# Substitutions in a minibinder against a ClbS/DfsB family protein

The target is a ClbS/DfsB family four-helix bundle protein from Actinomycetota: MGIPSRQEALAILHEGQEALDSLVEQLSPTDLARPATIGGGDWSAKDLIGHMAFCEEIALVTIEAWLRGERPPIEETFTAGETDEQNAWNQERKQSWSLDRVRGESAATHRQLVAAIEGMTDQEWTSRRPFEGDDAHEDLGTELGDVLGAPDRPFGHAFAHLPDLEAYARSVASR

The starting design is a 64-residue minibinder: SSKEIFKFVTLLFQKVEEQGTYSPTEIIEIFFKLMAAVKKNKNGPSPEEIIEILKELVEEIDKQ

The predicted pose of the binder on its target:
Amino acid sequence: MGIPSRQEALAILHEGQEALDSLVEQLSPTDLARPATIGGGDWSAKDLIGHMAFCEEIALVTIEAWLRGERPPIEETFTAGETDEQNAWNQERKQSWSLDRVRGESAATHRQLVAAIEGMTDQEWTSRRPFEGDDAHEDLGTELGDVLGAPDRPFGHAFAHLPDLEAYARSVASR
Amino acid sequence: SSKEIFKFVTLLFQKVEEQGTYSPTEIIEIFFKLMAAVKKNKNGPSPEEIIEILKELVEEIDKQ
């Protein structure tokens, strides 16, 4: 299976975002802010929304650096998937944000990411790494699929979190 | 400890974000560059060293 095209990547991102938004709309502001409701740890649905946006912010920084011919800043700290330290920093800095700010910033980030991918040429999407290194990711589309993905699911990061959000939404509905 | 460095960095970034000078993308770029520089310091940088690195990164972004 080759890497998804830009159109396929956009379709995957849209499907994930629509599914997340549908579940979020089922929850009141109070329920969205309730801690320790998503995934068995400390996260609220608000934290999940902010986390999804963080991964898309990383993708935007990656696109900007790559197309400038520069090493993306995440590369020296990035591991397969997201690290606990990076996720914790993002969660902590957003703790004082209102729910409305988290949702608004997340929606704006998603629109910016979609616009950035739509605005690329196919040559840019398939461009090889413009900087030295022995990274296994040889082209931008592959890199982005990993940044925005889950194991074996390029661009499918949202789908990794959907079961937890759905379980919570169902538990709230059954009260 | 790395937990103390993390909390100090988070506080610094709350202050930087309050200024409203940098876009969300610039905040993320500065953060990852700072953490890369911090990781190169094998014993963990002092708070003063972290602030110096942050000032240099912010100045670099300002030149863009």

The site combines nonpolar target residues, including Phe54, Ile58, Val61, Pro73, Ile74 and Trp89, with charged ones such as Glu57, Arg68 and Arg93. The binder's second helix lies across this surface, while its first meets Trp89 and Arg93. All structures and effects on binding described here come from computation, not experiment.

## E17D and F31L

This variant is predicted to bind far more weakly than the starting design. Originally, binder Glu17 forms a salt bridge with target Arg93, and binder Phe31 rests against target Trp89. With both replaced, no reliable binding arrangement emerges, so the new contacts cannot be described.

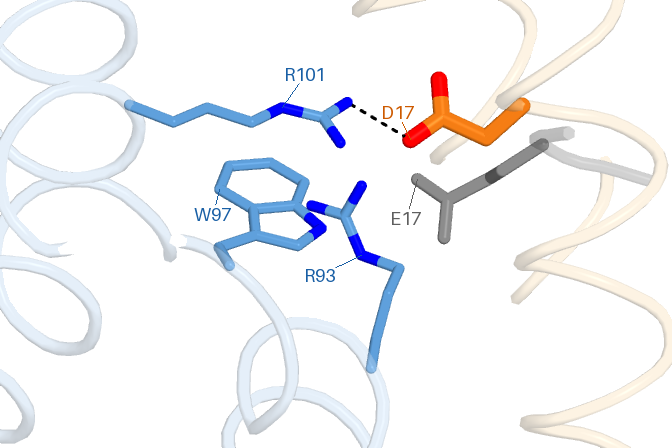
E17D near target Arg93, Trp97 and Arg101, with the old side chain gray, the new one orange and target residues blue. These views use one predicted model apiece and draw its polar contacts as dashes; the description keeps to bonds found in a majority of the models.

## E17D

Alone, E17D is expected to enhance affinity. Aspartate, one methylene shorter, keeps the salt bridge to target Arg93 and also packs against that residue. Binder Pro24 and Ile28 gain contacts with target Glu57 and Ile58, suggesting a closer fit. The substitution is carried forward.

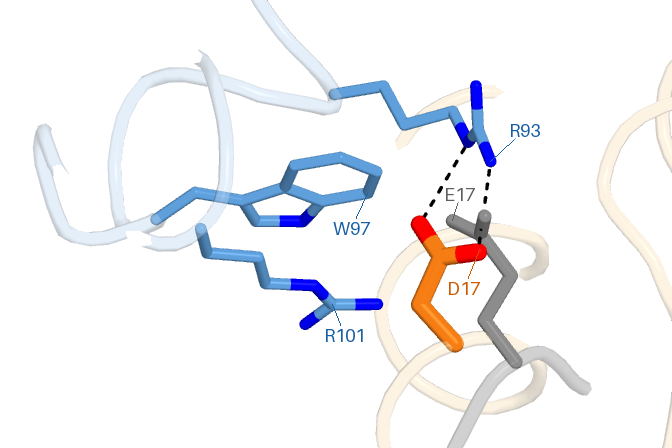
E17D with target Arg93, Trp97 and Arg101.

## E29I and F32N

Together, these substitutions are expected to reduce affinity sharply. On the second helix, Ile29 touches target Val61 as the glutamate did. Asn32 hydrogen-bonds to target Thr77 but gives up the phenylalanine's contacts with target Phe54, Ile58 and Gln86. A small polar amide may suit this largely nonpolar patch poorly, although either substitution could be responsible.

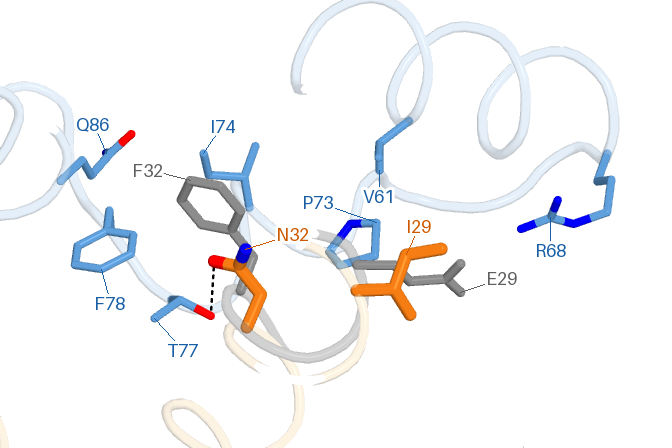
F32N and E29I with target Val61, Pro73, Ile74, Thr77 and Gln86.

## I27T

Predicted affinity is essentially unchanged by I27T. The binder's isoleucine lies against target Trp89, whereas the smaller threonine only grazes target Arg93. That packing appears dispensable here, but with no gain, Ile27 stays.

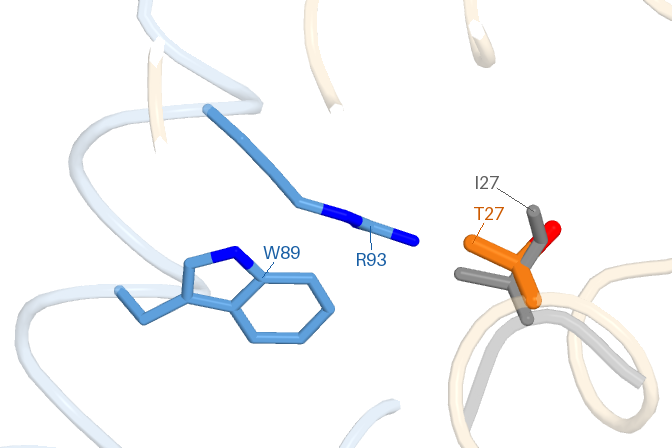
I27T beside target Trp89 and Arg93.

## F13V and I28V

The variant bearing both valines is predicted to bind more tightly. Val13, on the first helix, largely withdraws from target Trp89. Val28 loses target Ile58 but retains Phe54, Glu57, Val61 and Trp89, while binder Pro24 gains target Trp97 and Glu105. Smaller side chains may let the helices settle differently. Both substitutions are kept, their contributions unresolved.

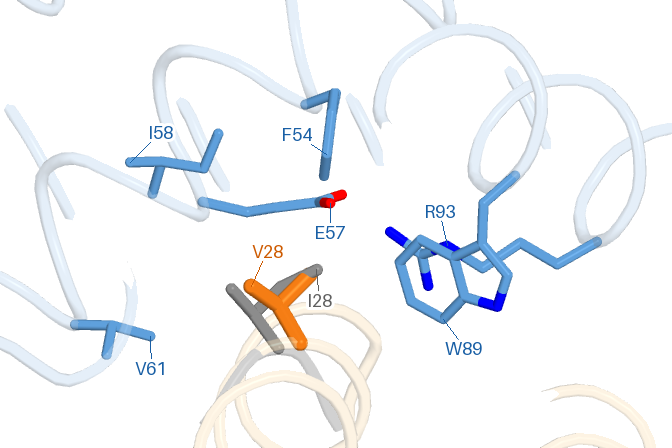
I28V among target Phe54, Glu57, Ile58, Val61 and Trp89.

## T10L, E29L and K39H

This combination is predicted to bind much more weakly. Binder Leu10 preserves the contact with target Trp89, and Leu29 adds target Pro73 to Val61. His39 packs against target Thr77, which the lysine only brushed. These contacts do not explain the loss, though removing charges from binder positions 29 and 39 may matter.

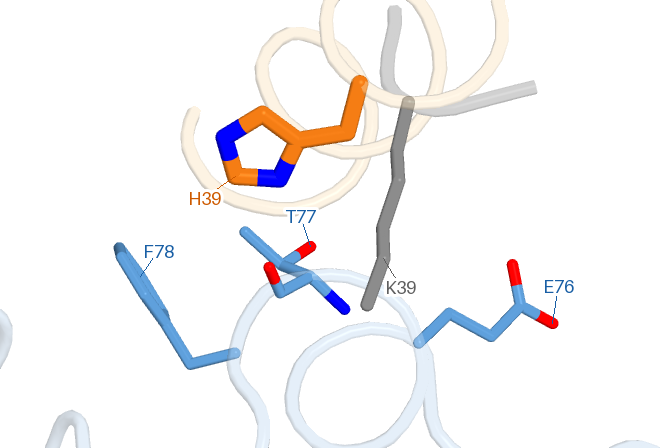
K39H near target Glu76, Thr77 and Phe78.

## T25R

T25R is expected to reduce affinity. Binder Thr25 touches target Leu60; arginine extends to Val61 and Glu64 as well, forming a salt bridge with the latter. The added contacts evidently do not pay, perhaps because a long, charged side chain is costly to immobilize and strip of water.

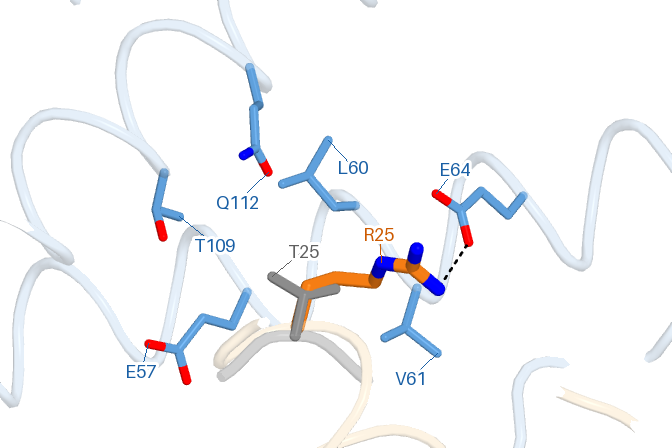
T25R with target Leu60, Val61 and Glu64.

## V28L, F31M and F32Y

These substitutions on the second helix are expected to reduce affinity greatly. Leu28 reaches target Ile58, and Met31 keeps target Trp89. Tyr32 hydrogen-bonds to target Gln86 but leaves Phe54 and Ile58. Binder Pro24 and Ile27 also lose contacts, so the altered shapes may jointly displace the helix.

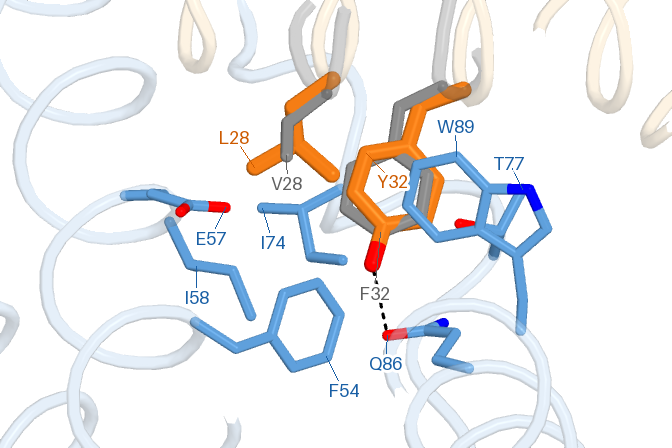
F32Y and V28L with target Phe54, Ile58, Ile74, Gln86 and Trp89.

## F31L

With F31L alone, the binder is predicted to bind more weakly. Leucine still touches target Trp89, but probably matches its flat indole less well than an aromatic ring does. This may account for part of the earlier loss with E17D and F31L.

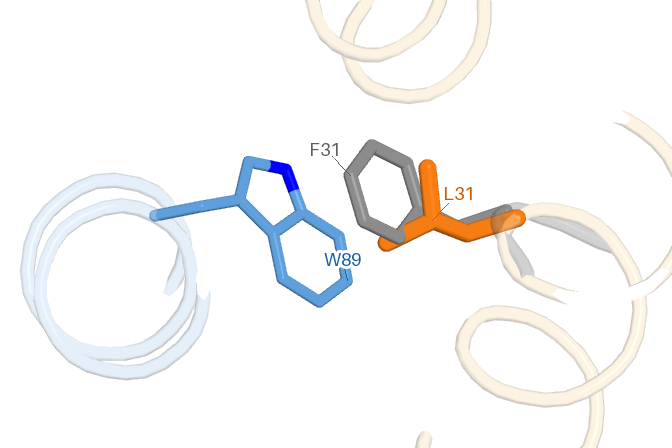
F31L against target Trp89.

## P24N and T25V

Tighter binding is predicted for this pair near the start of the second helix. Binder Pro24 packs against target Trp97 and Glu105; asparagine instead hydrogen-bonds to target Arg93 and Glu105, as suits an amide that can both accept and donate. Val25 offers target Leu60 a wholly nonpolar side chain of threonine's size. Either could help, and both are carried forward.

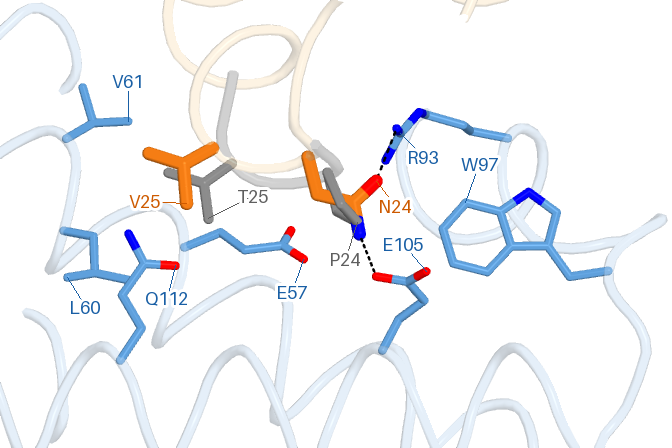
P24N and T25V with target Leu60, Arg93, Trp97 and Glu105.

## D17Q and V25Y

Here the variant is predicted to bind far more weakly. Binder Gln17 trades the salt bridge to target Arg93 for hydrogen bonds and packing. Tyr25 spreads beyond target Leu60 to Glu57, Val61 and Glu64, and binder Asn24 loses its hydrogen bond to Arg93. Lost charge pairing, added bulk or both may be responsible.

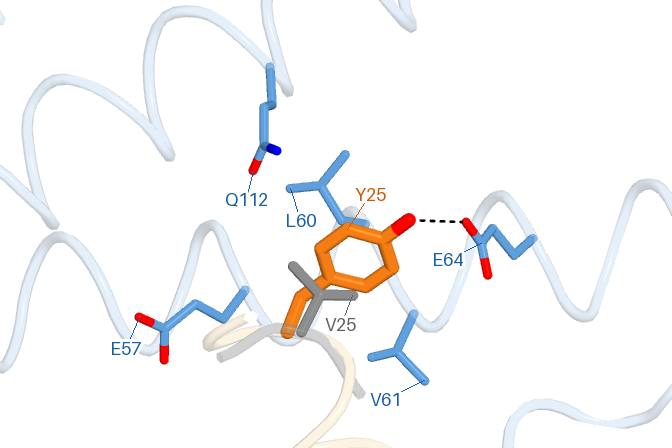
V25Y with target Glu57, Leu60, Val61 and Glu64.

## L11K, A36I and Q64R

This set is expected to enhance affinity. Binder position 11 makes no lasting target contact before or after, and Arg64, at the binder's end, sits near the like charge of target Arg68. Ile36 extends the alanine's contact with target Glu76 to Pro73 and Thr77. That packing is the likeliest benefit, though it is not tested alone. All three are kept.

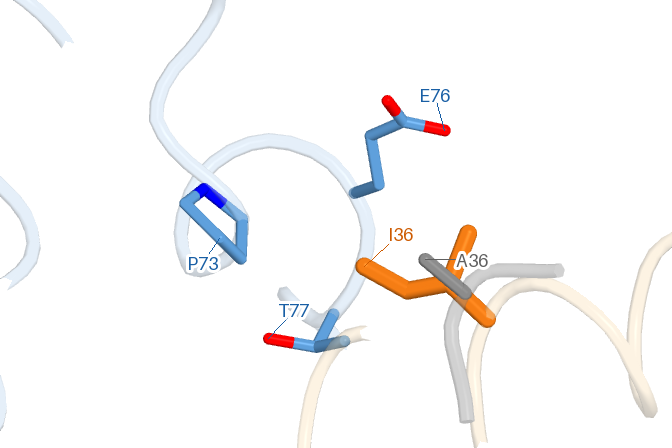
A36I against target Pro73, Glu76 and Thr77.

## V25I, E29K and F32I

Weaker binding is predicted for this variant. Binder Ile25 shifts from target Leu60 and Val61 to Glu57. Lys29 pairs with target Glu64, replacing the glutamate's salt bridge to target Arg68. Ile32 keeps only Pro73 among its former target partners, while gaining Val61 and Phe78. The rearrangement is too broad to assign to one substitution.

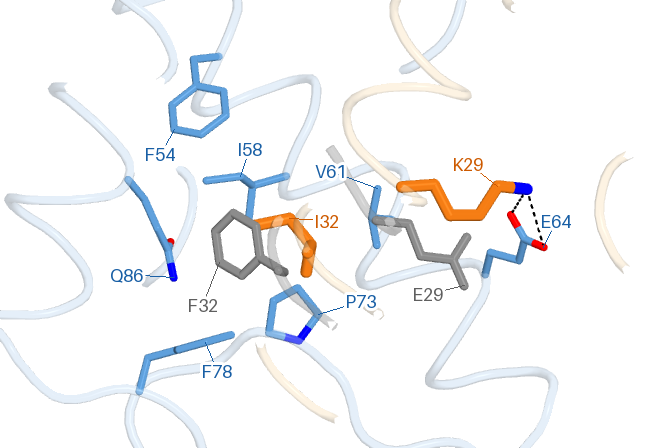
F32I and E29K with target Phe54, Val61, Glu64, Pro73 and Phe78.

## F32L

F32L is predicted to bind about as tightly as the best design so far. Leucine retains target Pro73 and Gln86 but loses Phe54, Ile58, Ile74 and Thr77. The ring's wider reach thus seems unnecessary, and its loss alone is unlikely to explain the earlier results at this position. Phe32 remains.

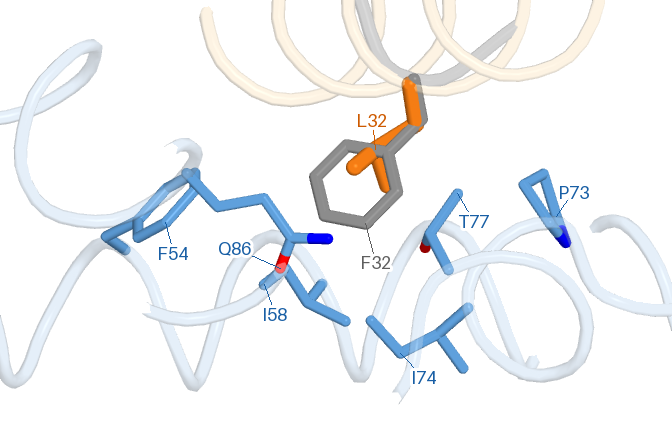
F32L with target Phe54, Ile58, Pro73, Ile74, Thr77 and Gln86.

## D17K, E29L and R64K

A large reduction in affinity is expected from these substitutions. Binder Lys17 has no stable target contact, consistent with repulsion by Arg93. Leu29 keeps target Val61 but cannot pair with Arg68. Binder Lys64 stays near that arginine and gains a salt bridge to target Glu64, which apparently cannot offset the losses.

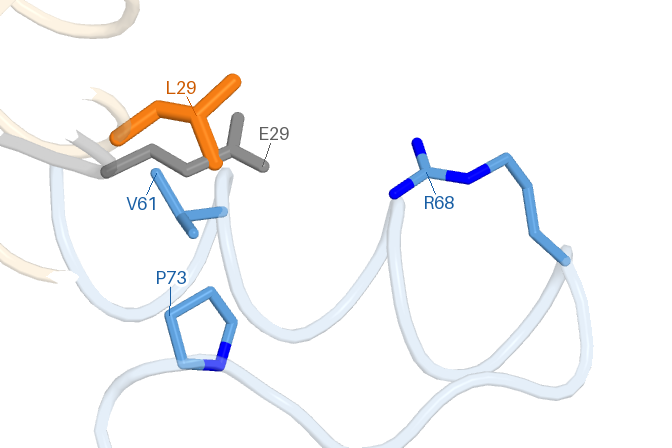
E29L near target Val61, Arg68 and Pro73.

## D17W and V25W

The double tryptophan variant is predicted to bind more weakly. Binder Trp17 packs against target Trp97 at the expense of the Arg93 salt bridge. Trp25 adds target Glu57 and Glu64 to the valine's contacts. As with D17Q and V25Y, the effects of charge and bulk cannot be separated.

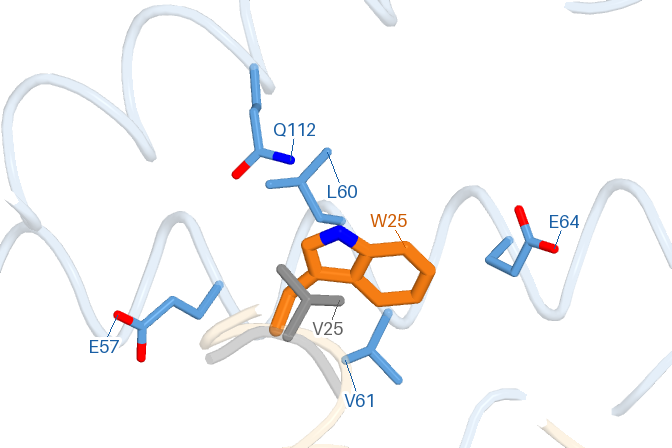
V25W with target Glu57, Leu60, Val61 and Glu64.

## I27Q and K39R

These substitutions are expected to reduce affinity. Binder Gln27 only skims target Trp89 and Arg93, where isoleucine packed. Arg39 keeps the salt bridge to target Glu82 but loses the lysine's hydrogen bond to the backbone of target Glu76. Because I27T is tolerated, lost packing may matter less than changed polar contacts: binder Asp17 switches from target Arg93 to Arg101, and binder Asn24 from target Glu105 to Glu57.

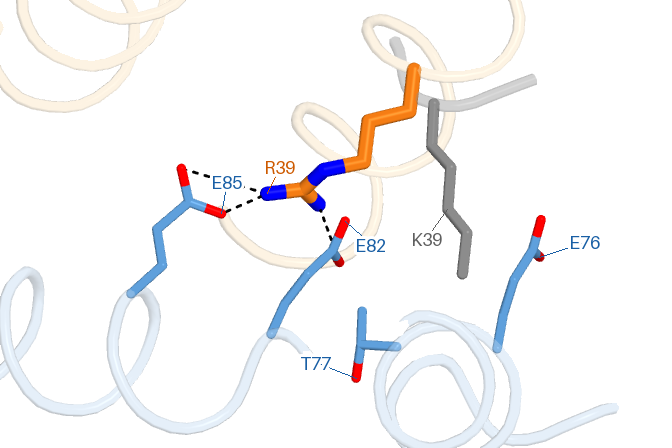
K39R near target Glu76, Glu82 and Glu85.

## The final design

The best design overall carries L11K, F13V, E17D, P24N, T25V, I28V, A36I and Q64R. It is predicted to bind far more tightly than the starting design, with a confidently modelled interface.

Its sequence is: SSKEIFKFVTKLVQKVDEQGTYSNVEIVEIFFKLMIAVKKNKNGPSPEEIIEILKELVEEIDKR

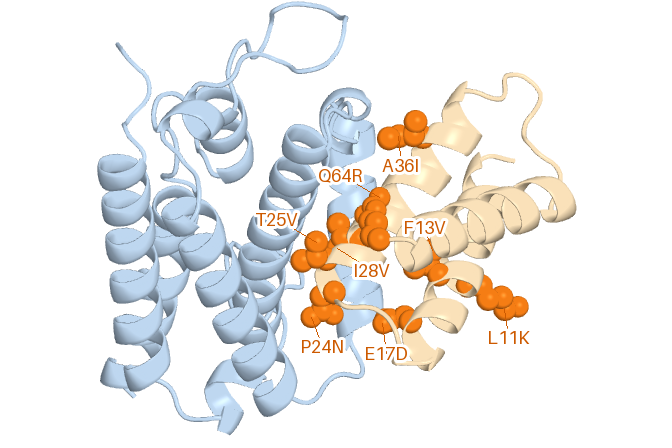
The final complex, with the target pale blue, the binder pale orange and side chains that differ from the start as orange spheres.

## What this target wants from a binder

The predictions favor a nonpolar face on the binder's second helix: compact valines at 25 and 28 against the target surface around Leu60, Val61 and Phe54, phenylalanine at 31 against target Trp89, and phenylalanine or leucine at 32 and isoleucine at 36 near target Pro73. Binder position 27 tolerates threonine.

Around this face, they favor aspartate at binder position 17 for target Arg93, asparagine at 24 for target Arg93 and Glu105, glutamate at 29 for target Arg68, and lysine at 39 for target Glu76 and Glu82. The preferences at 17 and 31 are supported by single substitutions, whereas most others rest on combinations.

The predictions argue against leucine at binder position 31 and arginine at 25 and, less directly, against other large residues at 25, polar groups at 32, and removal of the negative charge at 17 or 29.